# A minibinder for a bacterial Gcp-like domain

An arginine on a target helix marks this binding site, offering a positive charge at its tip and a long stalk to pack against. The target is a bacterial Gcp-like domain-containing protein, and the binder has 64 residues. All structures and outcomes here are computed predictions, unchecked by experiment.

Target sequence: MKNLIVDATRDKIFLTLIVSENIYTCTHENSKINFEKLMILINDFLKVNSSTLDQINIIYVNRGPGSFAGIRNSLATIKALFLTKKINYYCFSFEDFKGFKEVKYEEVPSLCEKFKIKKNLINPIYLS

Starting binder: MSEKVKELLEEFKEIIKKEPEALGEFKDIYKFLAKENPDKSEEEILENALDVIIEIYKDVLKPN

A model of the two together, with the target as the first chain:
Amino acid sequence: MKNLIVDATRDKIFLTLIVSENIYTCTHENSKINFEKLMILINDFLKVNSSTLDQINIIYVNRGPGSFAGIRNSLATIKALFLTKKINYYCFSFEDFKGFKEVKYEEVPSLCEKFKIKKNLINPIYLS
Amino acid sequence: MSEKVKELLEEFKEIIKKEPEALGEFKDIYKFLAKENPDKSEEEILENALDVIIEIYKDVLKPN
Repeated sequence: MKNLIVDATRDKIFLTLIVSENIYTCTHENSKINFEKLMILINDFLKVNSSTLDQINIIYVNRGPGSFAGIRNSLATIKALFLTKKINYYCFSFEDFKGFKEVKYEEVPSLCEKFKIKKNLINPIYLS
Repeated sequence: MSEKVKELLEEFKEIIKKEPEALGEFKDIYKFLAKENPDKSEEEILENALDVIIEIYKDVLKPN
């Protein structure tokens, strides 16, 4: 089971891949990112970690608050992947995880389950 | 052209008026969907691309 976490809301893009108990991470600058470039970053990150999009079970994407362009591009990306590859997704915010501070990306899947985050729902937070 | 697509096009026109960048973003999404789903008709690709862009922008269009 492989889970991908994408956060393009901040000054850097954070990517996390969970493969069983193993956690892989990378960061990229979040300037001039468009839909096509974000897809390239994701595919490259998966490739260097011996993975492909076809192996991903669920994608978790930070829905905000944060960078408008980053939120738009990342949400468009996971929606497009759902339409083309049928990869289910959860859109989370750290604000959804009440009572938890300094949440690490690897904790996001279990917290989405704990807080019953809706599957396949696009609900960006553009106003912080 | 189906009634659904006509409805989506009218909504997209309103989005572009408020956020002109949506047009470029839509073109990128359309290009990706067309490439990944070559067996789908142009109308199906258009509908899917409109669904994505509208869903992304819907809270931007809320009245003050």

That arginine is the target's Arg72. In the starting model, the binder's Glu21 and Glu25 form salt bridges with it, and Tyr57 adds a hydrogen bond. Binder helix 2 covers the target's Phe35, Met39, Ala76, Ala80 and Thr84, while helix 3 lies along Leu75, Lys79 and Leu83.

Replacements such as E55W always refer to the binder. Each mutant is made from the running best, initially the starting binder, and compared with it.

## The two contact helices

Does a mutant with E55W, I56F and D59I gain or lose predicted affinity? It loses a great deal. Originally, binder Glu55 pairs with the target's Lys79, Ile56 nestles against Arg72, Leu75 and Ala76, and Asp59 grazes Pro124. The mutant cannot be placed reliably, so its contacts are unknown. Adjacent aromatic rings may be too bulky here, but no single replacement can be blamed.

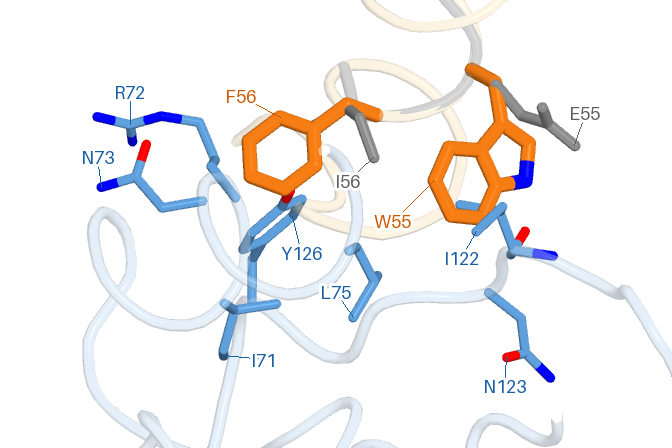
I56F and E55W are laid onto the earlier pose near target Arg72, Leu75 and Ile122, with old side chains gray, new ones orange and target residues blue. These views use one predicted model apiece and draw its polar contacts as dashes; the discussion ignores those that don't recur across predictions.

Assume F32L, E36D and V52I are introduced. Is binding predicted to drop? Yes, steeply. Binder Leu32 still reaches the target's Phe35 and Met39 but gives up the ring's contacts with Ala80 and Thr84, and the shorter Asp36 hardly reaches Thr84. Ile52 adds contacts with target Ala80 and Leu83, so extra packing in one place does not ensure a better design.

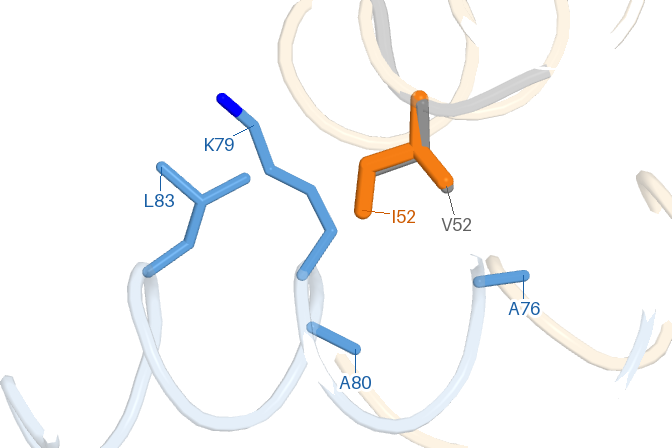
V52I is shown with target Ala76, Lys79, Ala80 and Leu83.

How does D28I compare with the running best? It probably underperforms. Binder Asp28 rests against the target's Phe35, whereas isoleucine only brushes that ring and its neighbours. Elsewhere, binder Glu21 loses its bridge to Arg72, and binder Lys40 approaches the like-charged target Lys86. A branched hydrophobic side chain seems poorly suited to this partly polar edge.

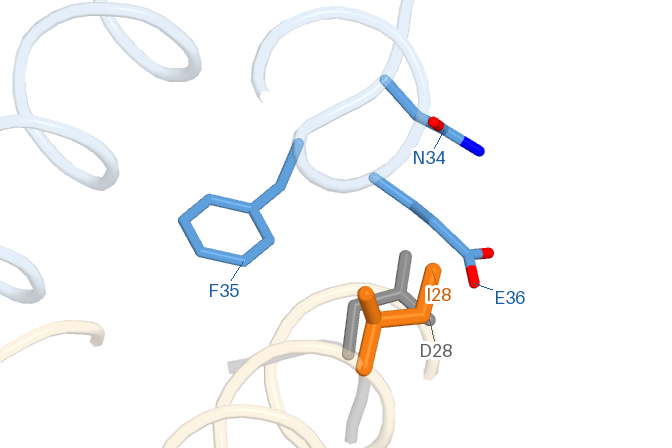
D28I is shown beside target Asn34, Phe35 and Glu36.

Should D28W, I29F and E55D together be considered a gain of binding? No, the prediction is a heavy loss. Binder Asp28 and Ile29 both lie against the target's Phe35, and larger rings could crowd it, while aspartate shortens the reach toward Lys79. These remain guesses, since no dependable bound structure emerges.

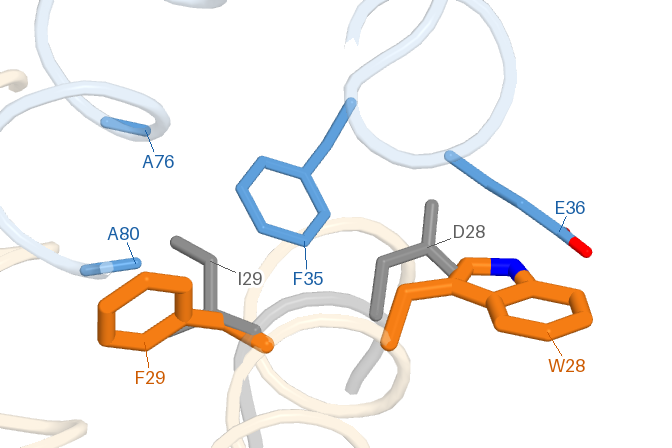
I29F and D28W are shown near target Phe35, Glu36, Ala76 and Ala80.

## Along helix 2 and its adjoining loop

Does N37M raise or lower predicted affinity? It raises it. Binder Asn37, in the loop after helix 2, only skims the target's Leu83 and Thr84, while methionine settles against Thr84. Its longer, flexible, nonpolar chain plausibly covers the threonine's methyl group better. This mutant becomes the running best.

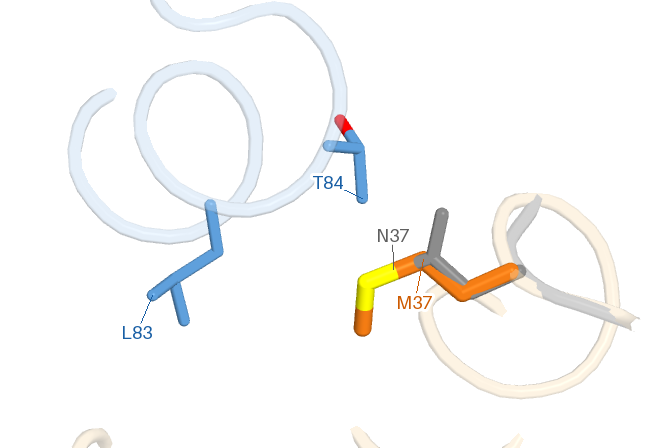
N37M is shown next to target Leu83 and Thr84.

Suppose I29V is introduced. Is binding expected to fall? No, it is predicted to stay about level. Valine, one carbon smaller, keeps the contact with the target's Phe35 and lets go of Ala76. That small trim appears tolerable, but the running best keeps Ile29.

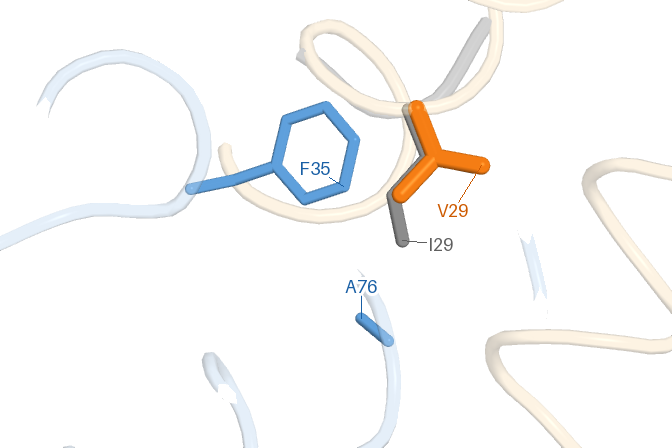
I29V is shown with target Phe35 and Ala76.

How does E25L measure up to the running best? It probably falls far short. Binder Glu25 both lies along the target's Arg72 and pairs with its charge. Leucine cannot make that pair and touches Ala76 instead. The binder shifts, and its Ile29 and Phe32 leave the target's Phe35. New salt bridges, from binder Glu19 to Arg72 and binder Glu36 to Lys85, do not compensate, suggesting that Glu25 helps set the binder's position.

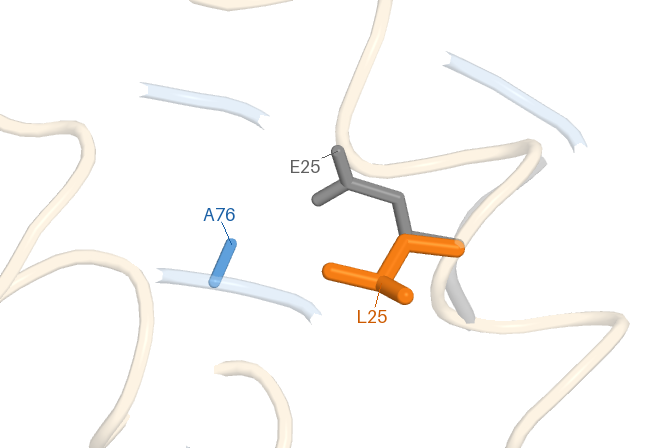
E25L is shown near target Ala76, with the old binder laid onto the new pose.

Does F32N count as a gain-of-binding mutant? No, it is predicted to bind far more weakly. Binder Phe32 spans the target's Phe35, Met39 and Ala80, whereas asparagine reaches only Phe35. Binder Glu21 and Glu25 also lose their bridges to Arg72, though Glu19 gains one. A small polar amide probably leaves this hydrophobic patch poorly filled.

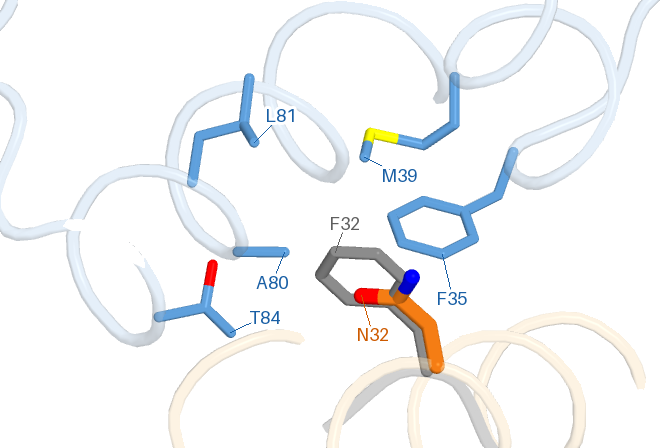
F32N is shown among target Phe35, Met39, Ala80 and Thr84.

Is affinity expected to rise or fall with E25Q, F32Y and L33H? It is predicted to fall sharply. Binder Gln25 trades the Arg72 salt bridge for a hydrogen bond to target Asn73. Tyr32 hydrogen-bonds to the target's Thr84 but leaves Ala80, and His33 touches both. The binder moves, and its Tyr57 loses the hydrogen bond to Arg72. The shift echoes E25L and may reflect the missing charge, although the other replacements could contribute.

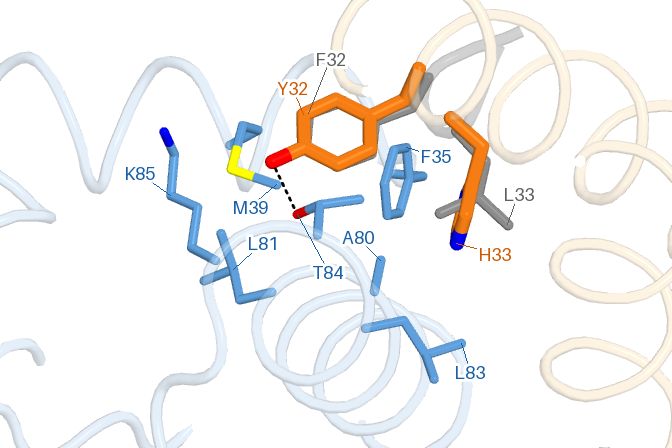
F32Y and L33H are shown with target Phe35, Met39, Ala80 and Thr84.

## Helix 3 and the loop beyond

Assume K13E, K35R and I56V are introduced. Is binding predicted to weaken? No, it holds about level. Binder positions 13 and 35 make no lasting target contact before or after. Val56 preserves isoleucine's packing on the target's Arg72, Leu75 and Ala76, and the backbone hydrogen bond to Tyr126. Binder Asp59 gains contact with Tyr126, while Glu21 and Glu25 lose their Arg72 bridges, so the contacts do not fully explain the tie. None of these replacements is kept from this mutant.

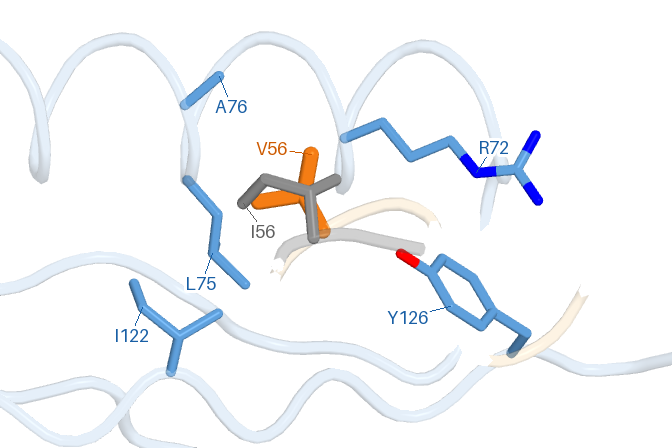
I56V is shown with target Arg72, Leu75, Ala76 and Tyr126.

How do G24Q, I56V and K58P together compare with the running best? They probably outperform it. Binder position 24 stays clear of the target, and Val56 again preserves the old contacts. Where binder Lys58 only grazes the target's Ile122, proline sits against Phe68 and Tyr126, and binder Tyr57 now reaches Phe68 too. Proline's ring suits aromatic faces and may stiffen the loop, though its contribution is not isolated. All three replacements enter the running best, joining N37M.

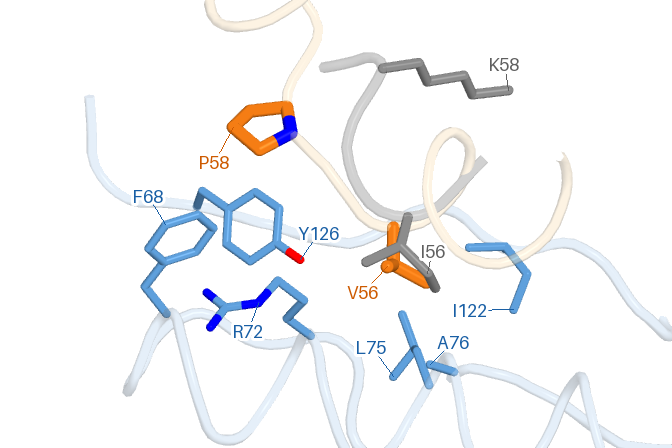
I56V and K58P are shown with target Phe68, Arg72, Leu75 and Tyr126.

## Across the interface and its surroundings

Should E21N, I29G and L61R be considered a gain of binding? No, a large loss is predicted. Binder Asn21 cannot form a salt bridge with the target's Arg72, Gly29 has no side chain to cover Phe35 and Ala76, and Arg61 loses leucine's faint touch on Phe68. Packing by binder Phe32, Leu33 and Tyr57 also thins. Glycine may both leave a gap and loosen helix 2, but it is not tested alone.

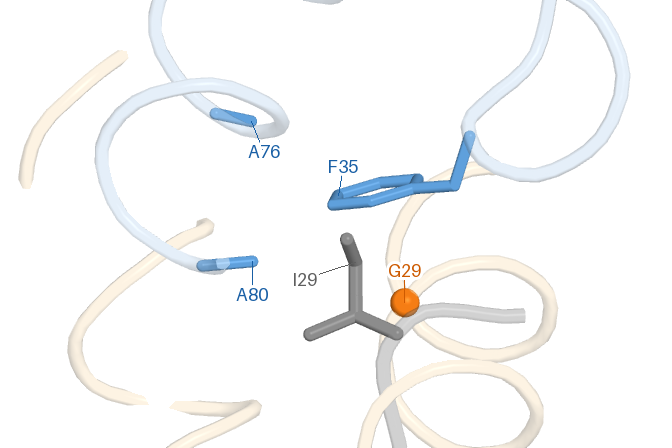
I29G is shown near target Phe35, Ala76 and Ala80.

Does K13E alone gain or lose affinity? Neither, as the prediction is essentially unchanged. This position on binder helix 1 makes no lasting target contact with either charge, which probably explains the indifference. Lys13 stays.

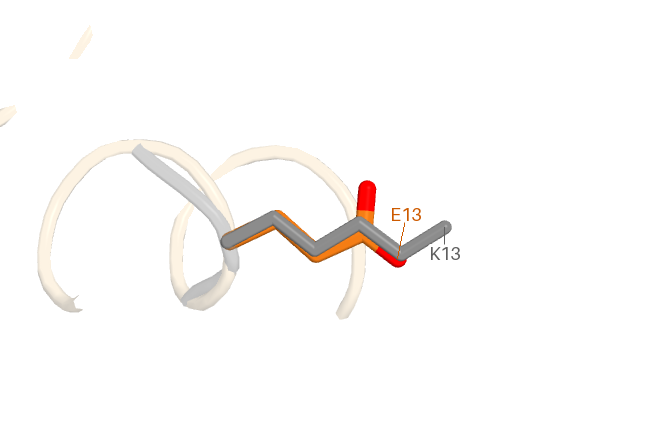
K13E is shown with no target residue near enough to draw.

Suppose L33H, E36Q and L61K are introduced. Is binding predicted to drop? Yes, by a wide margin. Binder Leu33 lies against the target's Ala80 and Leu83, whereas histidine swaps Leu83 for Thr84. Gln36 still touches Thr84, but Lys61 and Pro58 lose touch with target Phe68. Polar side chains may be unwelcome beside these nonpolar surfaces, though the effects cannot be separated.

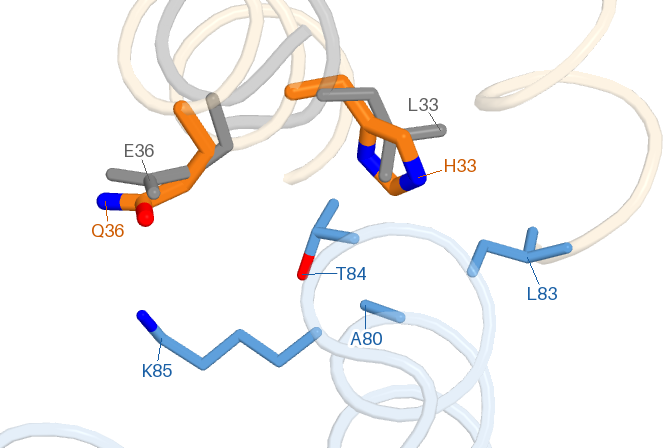
L33H and E36Q are shown with target Ala80, Leu83, Thr84 and Lys85.

How does a mutant with E19M, E21Y and E55G fare against the running best? It probably matches it. Binder Met19 turns a glancing contact with the target's Phe68 into packing, and Tyr21 lies against Arg72 in place of a salt bridge. Gly55 gives up the bridge to Lys79 and most contact with Ile122, but binder Asp51 takes over the pairing. Gains and losses may cancel, and the running best is unchanged.

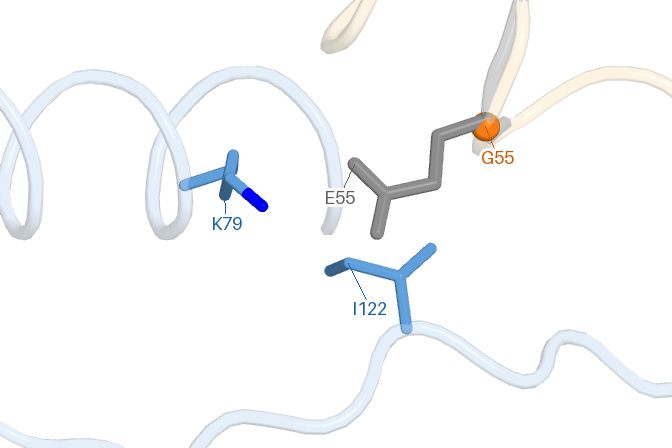
E55G is shown near target Lys79 and Ile122.

Do F32D, E55W and P58L make a gain-of-binding mutant? No, predicted binding is far poorer. They put a charge where binder Phe32 covers a hydrophobic patch, remove Glu55's pairing with target Lys79, and take the proline from beside Phe68 and Tyr126. Any of these could matter, and with no trustworthy placement the new contacts are unknown.

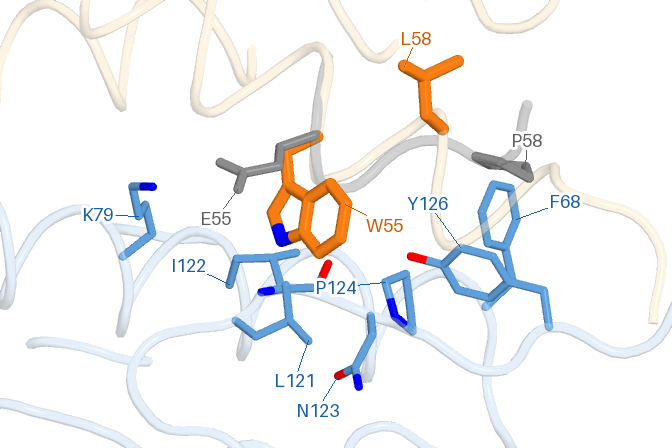
E55W and P58L are laid onto the earlier pose near target Phe68, Lys79, Ile122 and Tyr126.

Does K31R gain or lose predicted affinity? Neither, it stays about the same. The replacement keeps the positive charge on binder helix 2, and neither side chain holds a contact with the target. Lys31 stays.

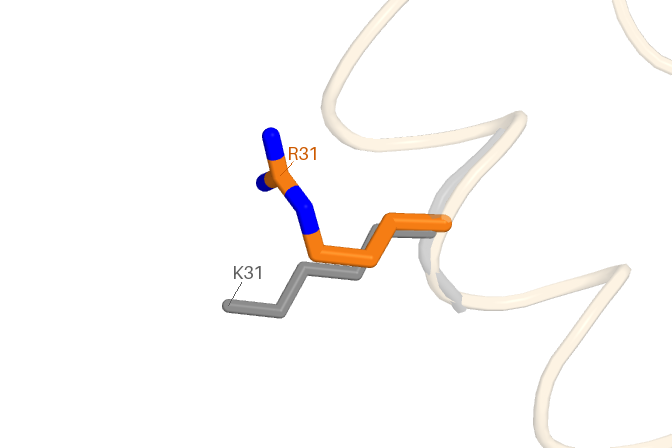
K31R is shown with no target residue within drawing range.

## What the target wants

The best design overall carries G24Q, N37M, I56V and K58P. It is predicted to bind far better than the starting binder, and its interface is modelled with confidence.

Final binder: MSEKVKELLEEFKEIIKKEPEALQEFKDIYKFLAKEMPDKSEEEILENALDVIIEVYPDVLKPN

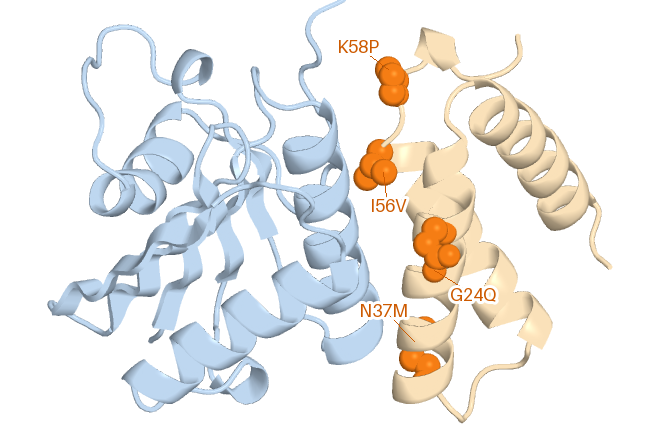
The whole final complex shows the target in pale blue, the binder in pale orange and the side chains that differ from the start as orange spheres.

The predictions favor glutamate at binder position 25, facing the target's Arg72, and phenylalanine at 32, spread across Phe35, Met39 and Ala80. Around these, they favor isoleucine or valine at binder position 29, aspartate over isoleucine at 28, and methionine at 37 against the target's Thr84. Binder Leu33 and Val52 supply further nonpolar packing, though neither is varied alone.

At the other end, the models accept valine or isoleucine at binder position 56 and favor a combination that sets Tyr57 and Pro58 against the target's Phe68, with the proline also on Tyr126. The salt bridges from binder Glu21 and Glu55 appear replaceable when other contacts compensate, and positions 13 and 31 tolerate the replacements tried.

The predictions argue against removing the charge at binder position 25 or putting a small polar residue at 32. With less certainty, because they appear only in combinations, they also discourage glycine at 29, histidine at 33 and added aromatic bulk at 28, 29, 55 or 56.